Minibinder variants against a cation efflux protein domain

The site on this target, a cation efflux protein cytoplasmic domain-containing protein from Neoheterodontei, mixes nonpolar side chains with acids and bases across a helix, a strand and nearby loops. A binder has to cover the greasy surface while compensating any polar group it takes out of water. The starting design, an 83-residue minibinder, is the first template, meaning the best design so far, from which each mutant is made and against which it is judged. The structures and binding effects here may be plausible, but all are computed, not measured.

Target sequence: MIVGHTATSEFISKITWLCIDHHKKIQKVDTVRAFHFGNNFLVEVDIVLPPDMTLREAHDIAEPLQQKIESQPEVERAFVHIDYEFNHHPNTEHKRV

Starting binder: QKHLIITDDKRKVFQEMKAFRKRQVEKVEKSGIKISKSMDDYLTIILGDSLIKLLKYGQSPEDTLKEFRREIRKALREYKASQ

Predicted complex (target, then binder):
């Protein structure tokens, strides 16, 4: 039996909700991924925050989210990556020319 | 792989789903039945499924809320019957 190559859709749904519900300033949730580590998961999540947010504000959102995900019984570790590229790199316009 | 973009109108749908779940759970608990951790997890899964349908698969807000409410009521009705 090949156990746990990918997380169940139910687990991904639960983590997705936790991320989206976590803070009103989270503009996007990108890439909710889970990887097996023994009987548990290593979870990787990308969140998009407003580009003018301070480093302190961003940390104060991401660290409690990481702790919330790690509190799930299936989770060994969570890695929350912060992304600001949503609205500040419109380089696709330059490629059209 | 699409991003899950959270617009203000979709966040309003999220808040309505949260409020509905809270009200339904409160009704069950007022009847003297405690919601188990596993049932609470199942309700969270229903929320997440509805979110993914709304954000990733483009289900309308109206259909999302209608289906979500039906699923929450069904889950809690079955849970109550099993207690």
């Amino acid at each position: 039996m090949i156990v746990g190559h990918t997380a169940t859709s139910e687990f991904i749904s639960k983590i997705t909700w936790l991320c989206i519900d976590h803070h009103k300033k989270i503009q996007k949730v990108d890439t909710v991924r889970a990887f097996h580590f023994g009987n548990n998961f290593l979870v990787e999540v990308d969140i998009v925050l407003p580009p003018d947010m301070t480093l302190r504000e961003a940390h104060d959102i991401a660290e409690p989210l990481q702790q919330k995900i790690e509190s799930q019984p299936e989770v060994e570790r969570a890695f929350v990556h912060i992304d600001y590229e949503f609205n500040h790199h419109p380089n696709t316009e330059h490629k059209r020319v | 792989q699409k991003h899950l973009i959270i617009t203000d109108d979709k966040r309003k749908v999220f808040q309505e789903m949260k409020a509905f779940r809270k009200r339904q759970v409160e009704k069950v608990e007022k009847s003297g039945i405690k919601i188990s951790k596993s049932m609470d997890d199942y309700l969270t899964i229903i929320l997440g499924d509805s979110l993914i349908k709304l954000l990733k698969y483009g289900q309308s807000p109206e259909d999302t809320l209608k289906e979500f409410r039906r699923e929450i009521r069904k889950a809690l009705r079955e849970y109550k019957a099993s207690q």

1. From what the model says, combining L to N at position 4, L to M at position 51 and I to Y at position 52 likely diminishes binding. Position 4 lies in the binder's N-terminal loop and the others in helix 2. Neither design can be placed reliably on the target, so contacts offer no explanation.

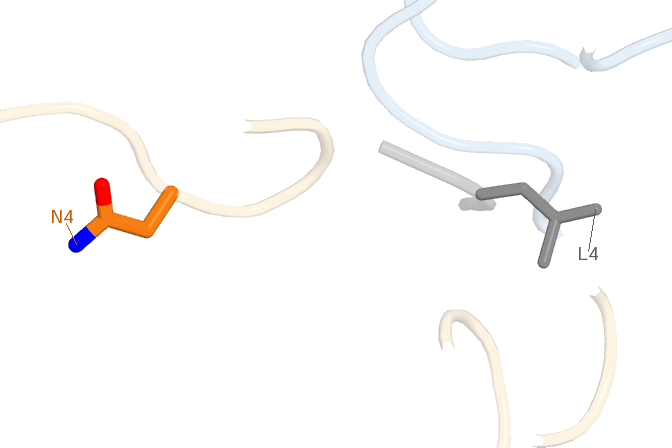
L to N at position 4, with the old binder overlaid on the new pose, the old side chain gray and the new one orange; target residues, blue in close-ups, are too distant to appear. Dashes in these pictures mark polar contacts in a single prediction; only those that persist from model to model count as bonds in the text.

2. After L to Y at position 4, G to N at position 48 and L to Y at position 51, the binder is predicted to hold the target more loosely than the template does. The loop and helix 2 both gain bulk, but the pose stays uncertain and no single edit can be blamed.

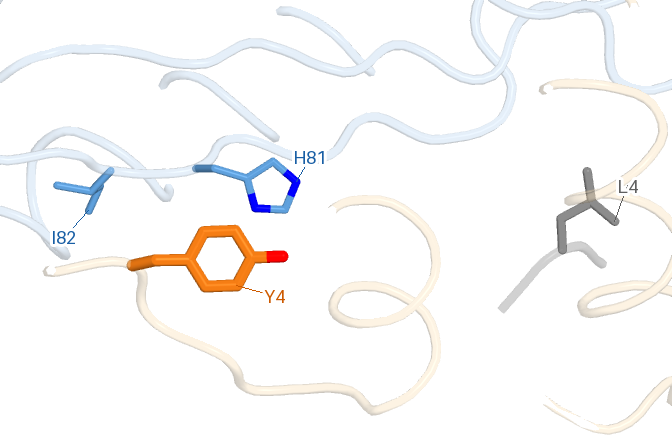
L to Y at position 4 near target H81 and I82, with the old binder overlaid on the new pose.

3. Introducing K to M at position 18 lowers the binder's predicted affinity. Helix 1 loses a positive charge, though with no trustworthy pose before or after, the effect cannot be traced to a contact. The starting design remains the template.

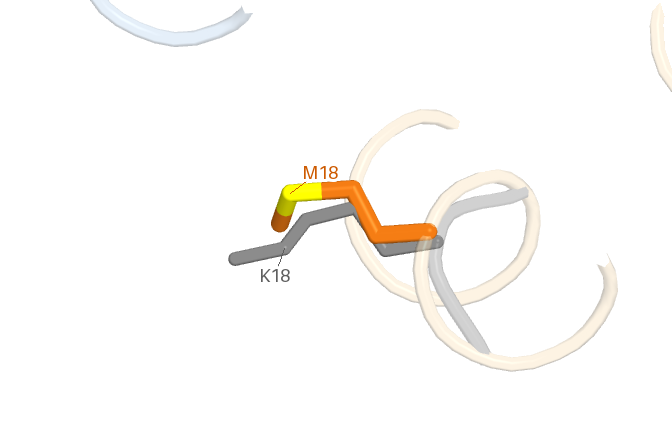
K to M at position 18, with the old binder overlaid on the new pose and no target residue in range.

4. According to the model, K to L at position 2 likely enhances binding greatly. The binder now has a well-defined pose, in which L2 of its loop rests against target V32 and forms a main-chain hydrogen bond with target D30. Leucine probably suits this nonpolar spot better than a charged lysine, helping the loop lie along the target strand. This mutant becomes the template.

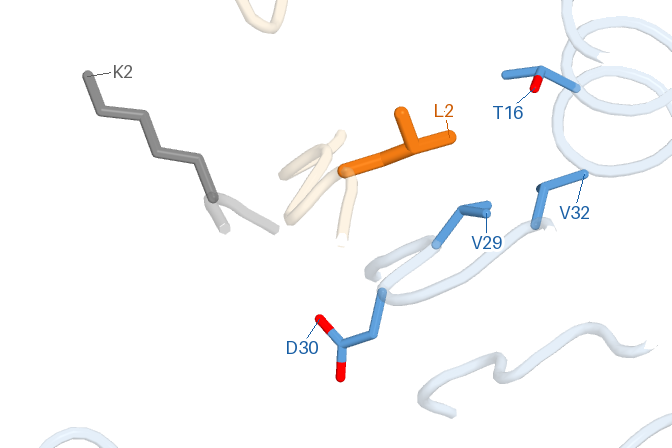
K to L at position 2 near target T16, V29, D30 and V32, with the old binder overlaid on the new pose.

5. After K to H at position 18, the modelled binder holds on far more loosely than the template. Binder K18 lies against target W17 and forms a salt bridge with target D21, whereas the mutant has no dependable pose. Histidine, shorter and mostly neutral, presumably cannot replace that charge pair, a shortcoming methionine would share.

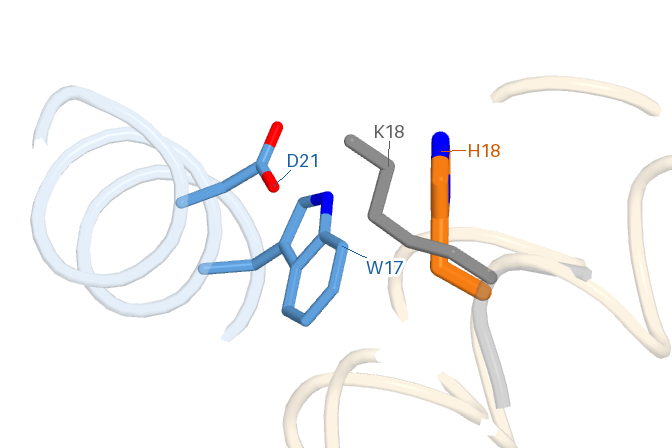
K to H at position 18, with target W17 and D21.

6. Introducing L to H at position 2, H to R at position 3 and L to V at position 4 sharply lowers predicted affinity. In the template, this stretch pairs its backbone with target V29 and D30, while binder L2 meets target V32. The mutant's placement is uncertain. Losing the leucine at position 2 is a plausible cause, but these edits are not separated.

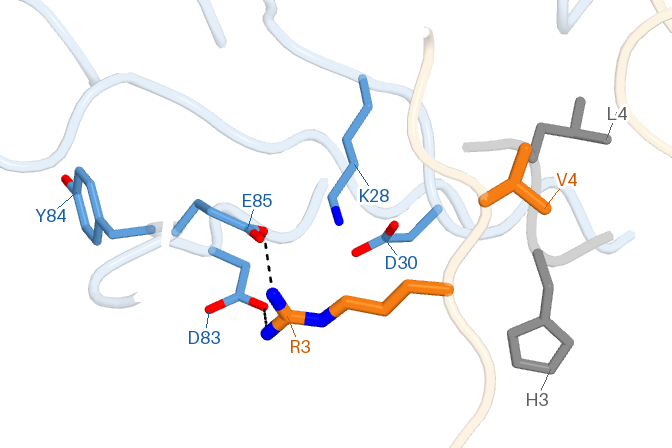
H to R at position 3 and L to V at position 4 near target K28, D30, D83, Y84 and E85, with the old binder overlaid on the new pose.

7. The model suggests that L to Y at position 55 diminishes binding severely. Binder L55, in helix 2, only grazes target I20, yet with tyrosine the complex is no longer placed with confidence. There may be too little room for the large ring, although the light original contact does not establish that.

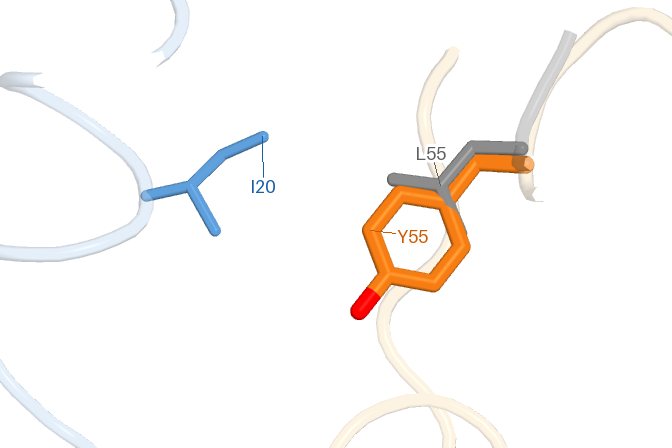
L to Y at position 55, with target I20.

8. After L to M at position 47, the binder is expected to grip the target more tightly than the template does. Both side chains reach from helix 2 to target W17, so the contact partner alone does not explain the gain. Flexible, polarizable methionine may fit the indole ring better. The edit joins the template.

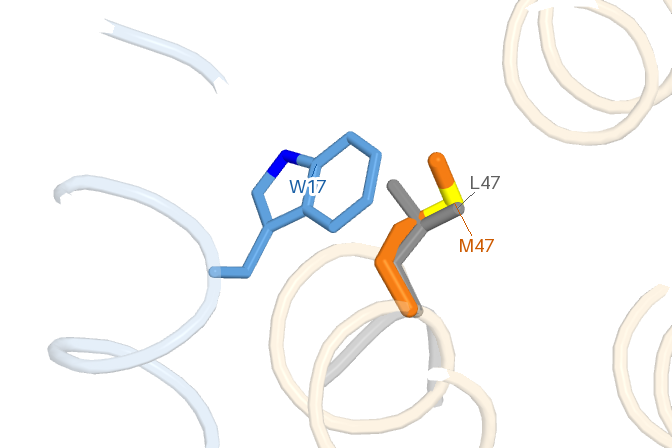
L to M at position 47, with target W17.

9. Introducing Q to N at position 1 keeps predicted affinity about level. The terminal glutamine brushes target D30 and T31, and the shorter asparagine hydrogen-bonds to target T31. A bond at a chain end may do little more than replace one with water. The template keeps Q1.

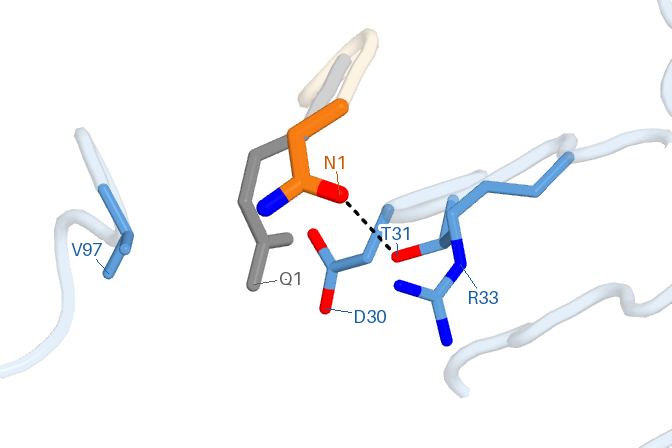
Q to N at position 1, with target D30, T31, R33 and V97.

10. Going by the model, D to S at position 41 likely has little effect on binding. Binder D41, in helix 2, sits against target K14 in a salt bridge, and serine hydrogen-bonds to the same lysine. A neutral polar partner appears sufficient here. The edit is not carried forward.

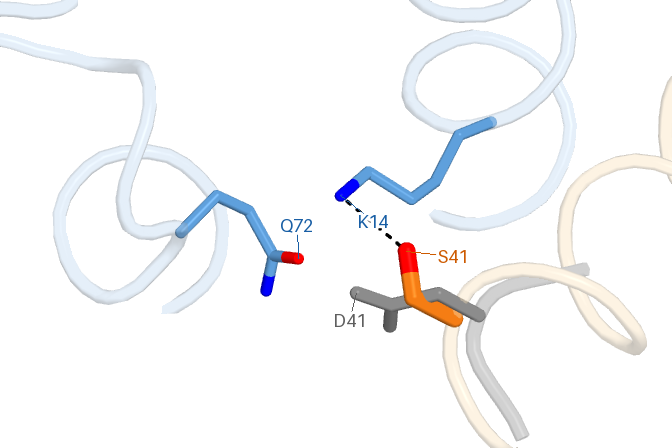
D to S at position 41, with target K14 and Q72.

11. After I to M at position 6, the predicted hold on the target is far looser than the template's. Binder I6, in the loop, nestles against target I20, Q27 and K28 and shares a backbone hydrogen bond with that glutamine. Methionine merely skims target I20 and Q27. Binder R11 also loses its bonds to the backbone of target I20 and I26 and its contact with target K24. New contacts, from binder F14 to target D21 and binder I52 to target T16, do not compensate. Branched isoleucine seems to seat both the loop and the nearby arginine.

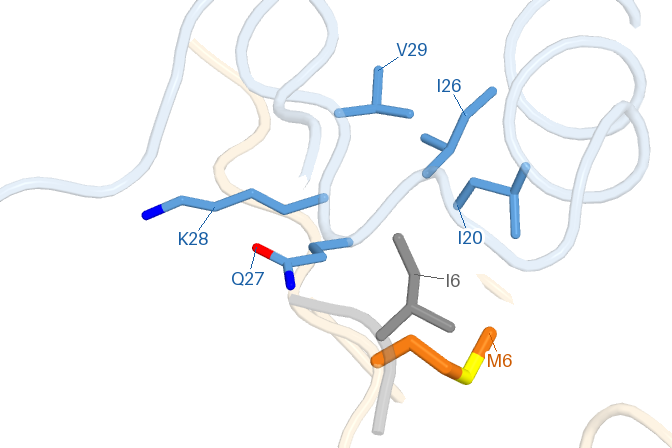
I to M at position 6, with target I20, I26, Q27, K28 and V29.

12. Introducing R to G at position 11 greatly lowers computed affinity. From helix 1, binder R11 hydrogen-bonds to the backbone of target I20, H23 and I26 and leans on target K24. Glycine makes no lasting contact. Binder L2 also leaves target V32 and binder I6 leaves target K28, though binder F14 gains target D21. The arginine probably anchors the binder by capping carbonyls at the end of the target helix, and glycine may also loosen helix 1.

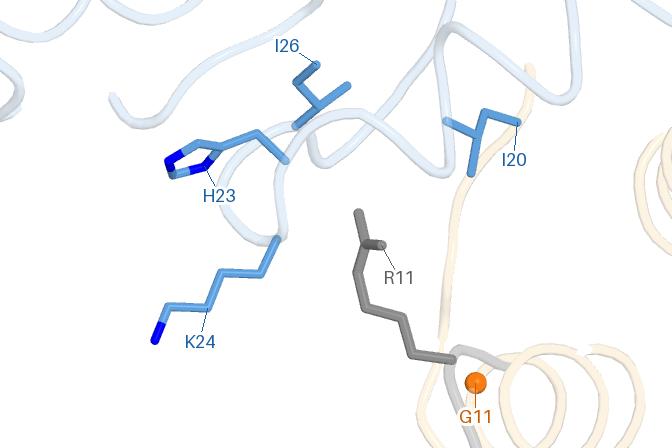
R to G at position 11, with target I20, H23, K24 and I26.

13. From what the model says, M to I at position 39 likely leaves binding unchanged. Neither side chain at this helix 2 position stays in touch with the target, consistent with a harmless nonpolar swap outside the interface. The template keeps M39.

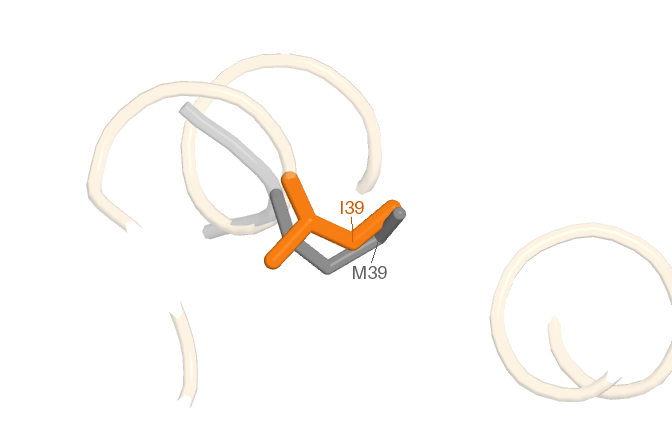
M to I at position 39, with no target residue near enough to show.

14. After D to S at position 49, the binder is predicted to hold on about as tightly as the template. Binder D49, in helix 2, hydrogen-bonds to target H5 and S13 and rests on that histidine, while serine only just reaches target S13. These polar contacts may be worth little more than the hydration they displace. The template keeps D49.

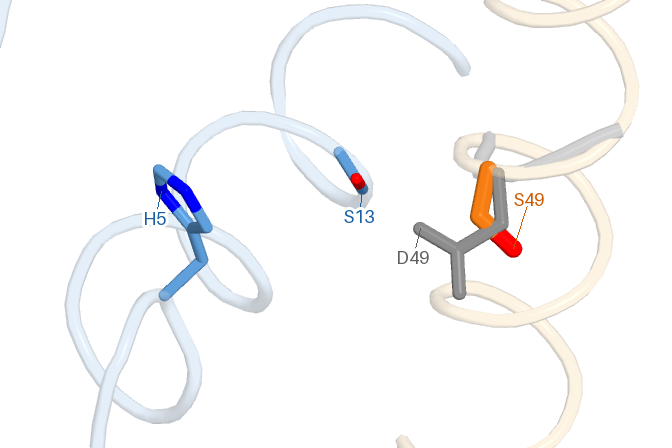
D to S at position 49, with target H5 and S13.

15. Introducing F to V at position 14 roughly preserves modelled affinity. Binder F14, in helix 1, covers target W17 and I20, and valine retains only the tryptophan. Binder R11 gains a bond to the backbone of target K24 and binder I52 meets target T16, while binder I6 parts from target K28. These shifts may offset the smaller side chain. The template keeps F14.

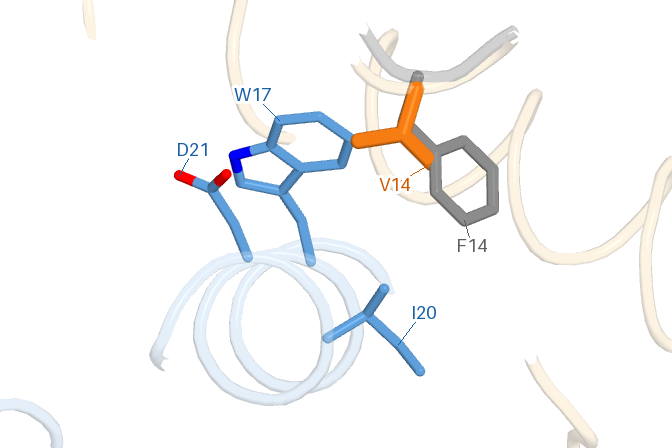
F to V at position 14, with target W17, I20 and D21.

16. The model indicates that H to N at position 3, Q to D at position 15 and L to A at position 51 together likely enhance binding. Binder N3 keeps the backbone pairing with target V29 and D30 and adds packing and a hydrogen bond with target K28. Position 15, in helix 1, has no persistent target contact either way. Binder A51 still touches target W17 but gives up leucine's contact with target I20. Elsewhere, binder I52 gains target T16 and binder I6 loses target K28. The new bond, a charge effect or relief of crowding could each contribute, so no edit takes the credit alone. All three enter the template.

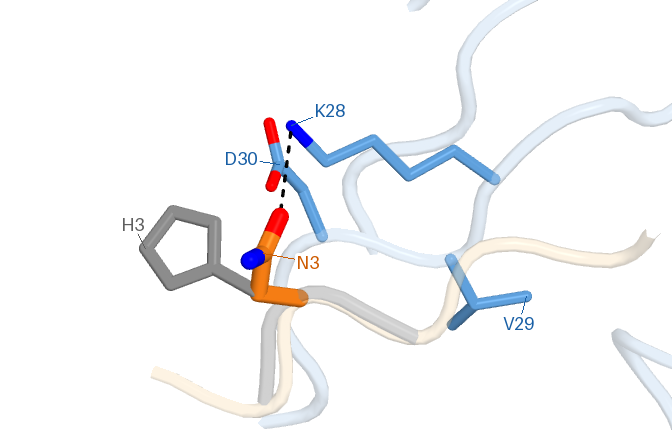
H to N at position 3, with target K28, V29 and D30.

17. After L to Y at position 2, the expected grip is about as tight as the template's. Tyrosine keeps leucine's contacts with target T16, V32 and the D30 backbone, reaches target I12 and T31, and hydrogen-bonds to target T16. Binder N3, meanwhile, stops packing against target K28. The spot seems to accept a larger hydrophobic group without rewarding it, and the template keeps L2.

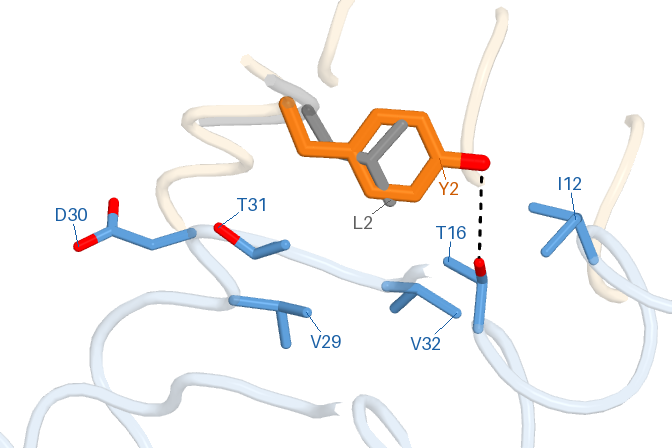
L to Y at position 2, with target I12, T16, V29, D30, T31 and V32.

18. Introducing I to T at position 5 leaves predicted affinity much the same. Binder I5, in the loop, lies against target K28, whereas threonine makes only glancing contact with target Q27 and K28. Binder N3 also loses its packing and hydrogen bond with that lysine, which suggests these contacts are dispensable. The template keeps I5.

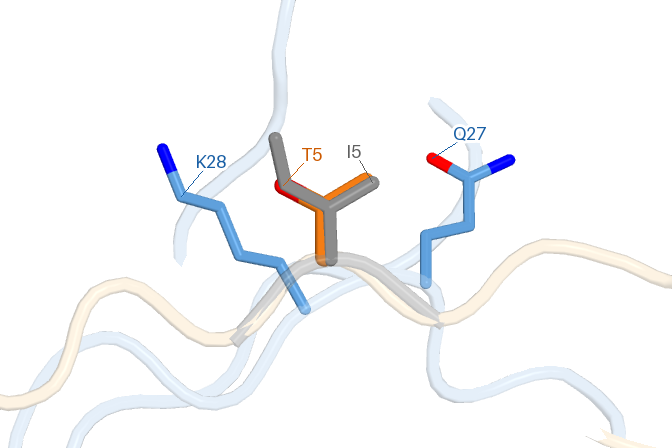
I to T at position 5, with target Q27 and K28.

The best design overall is mutant 16, which has a confidently modelled interface and is predicted to bind far better than the start. It carries K to L at position 2, H to N at position 3, Q to D at position 15, L to M at position 47 and L to A at position 51.

Final binder: QLNLIITDDKRKVFDEMKAFRKRQVEKVEKSGIKISKSMDDYLTIIMGDSAIKLLKYGQSPEDTLKEFRREIRKALREYKASQ

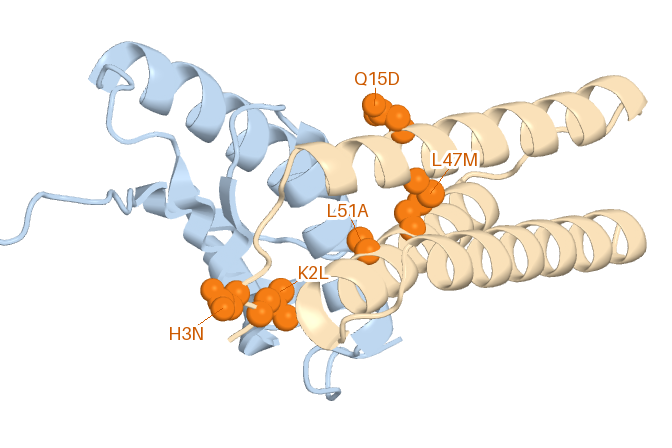
The whole final complex, with the target pale blue, the binder pale orange and side chains that differ from the start as orange spheres.

The predictions favor a binder whose N-terminal loop pairs its backbone with target Q27, V29 and D30, with leucine or tyrosine at position 2 against target V32 and isoleucine at position 6 against target I20. In helix 1, they favor R11 to bond with the backbone where the target helix ends, and K18 to lie across target W17 and pair with target D21. Nonpolar side chains at binder positions 14, 47 and 51 surround that tryptophan, with methionine preferred to leucine at 47. Binder N3, D15 and A51 are supported only as a set, while positions 1, 5, 14, 39, 41 and 49 tolerate the edits tried. The predictions argue against lysine at position 2, methionine at 6, tyrosine at 55, and giving up the long basic side chains at 11 and 18.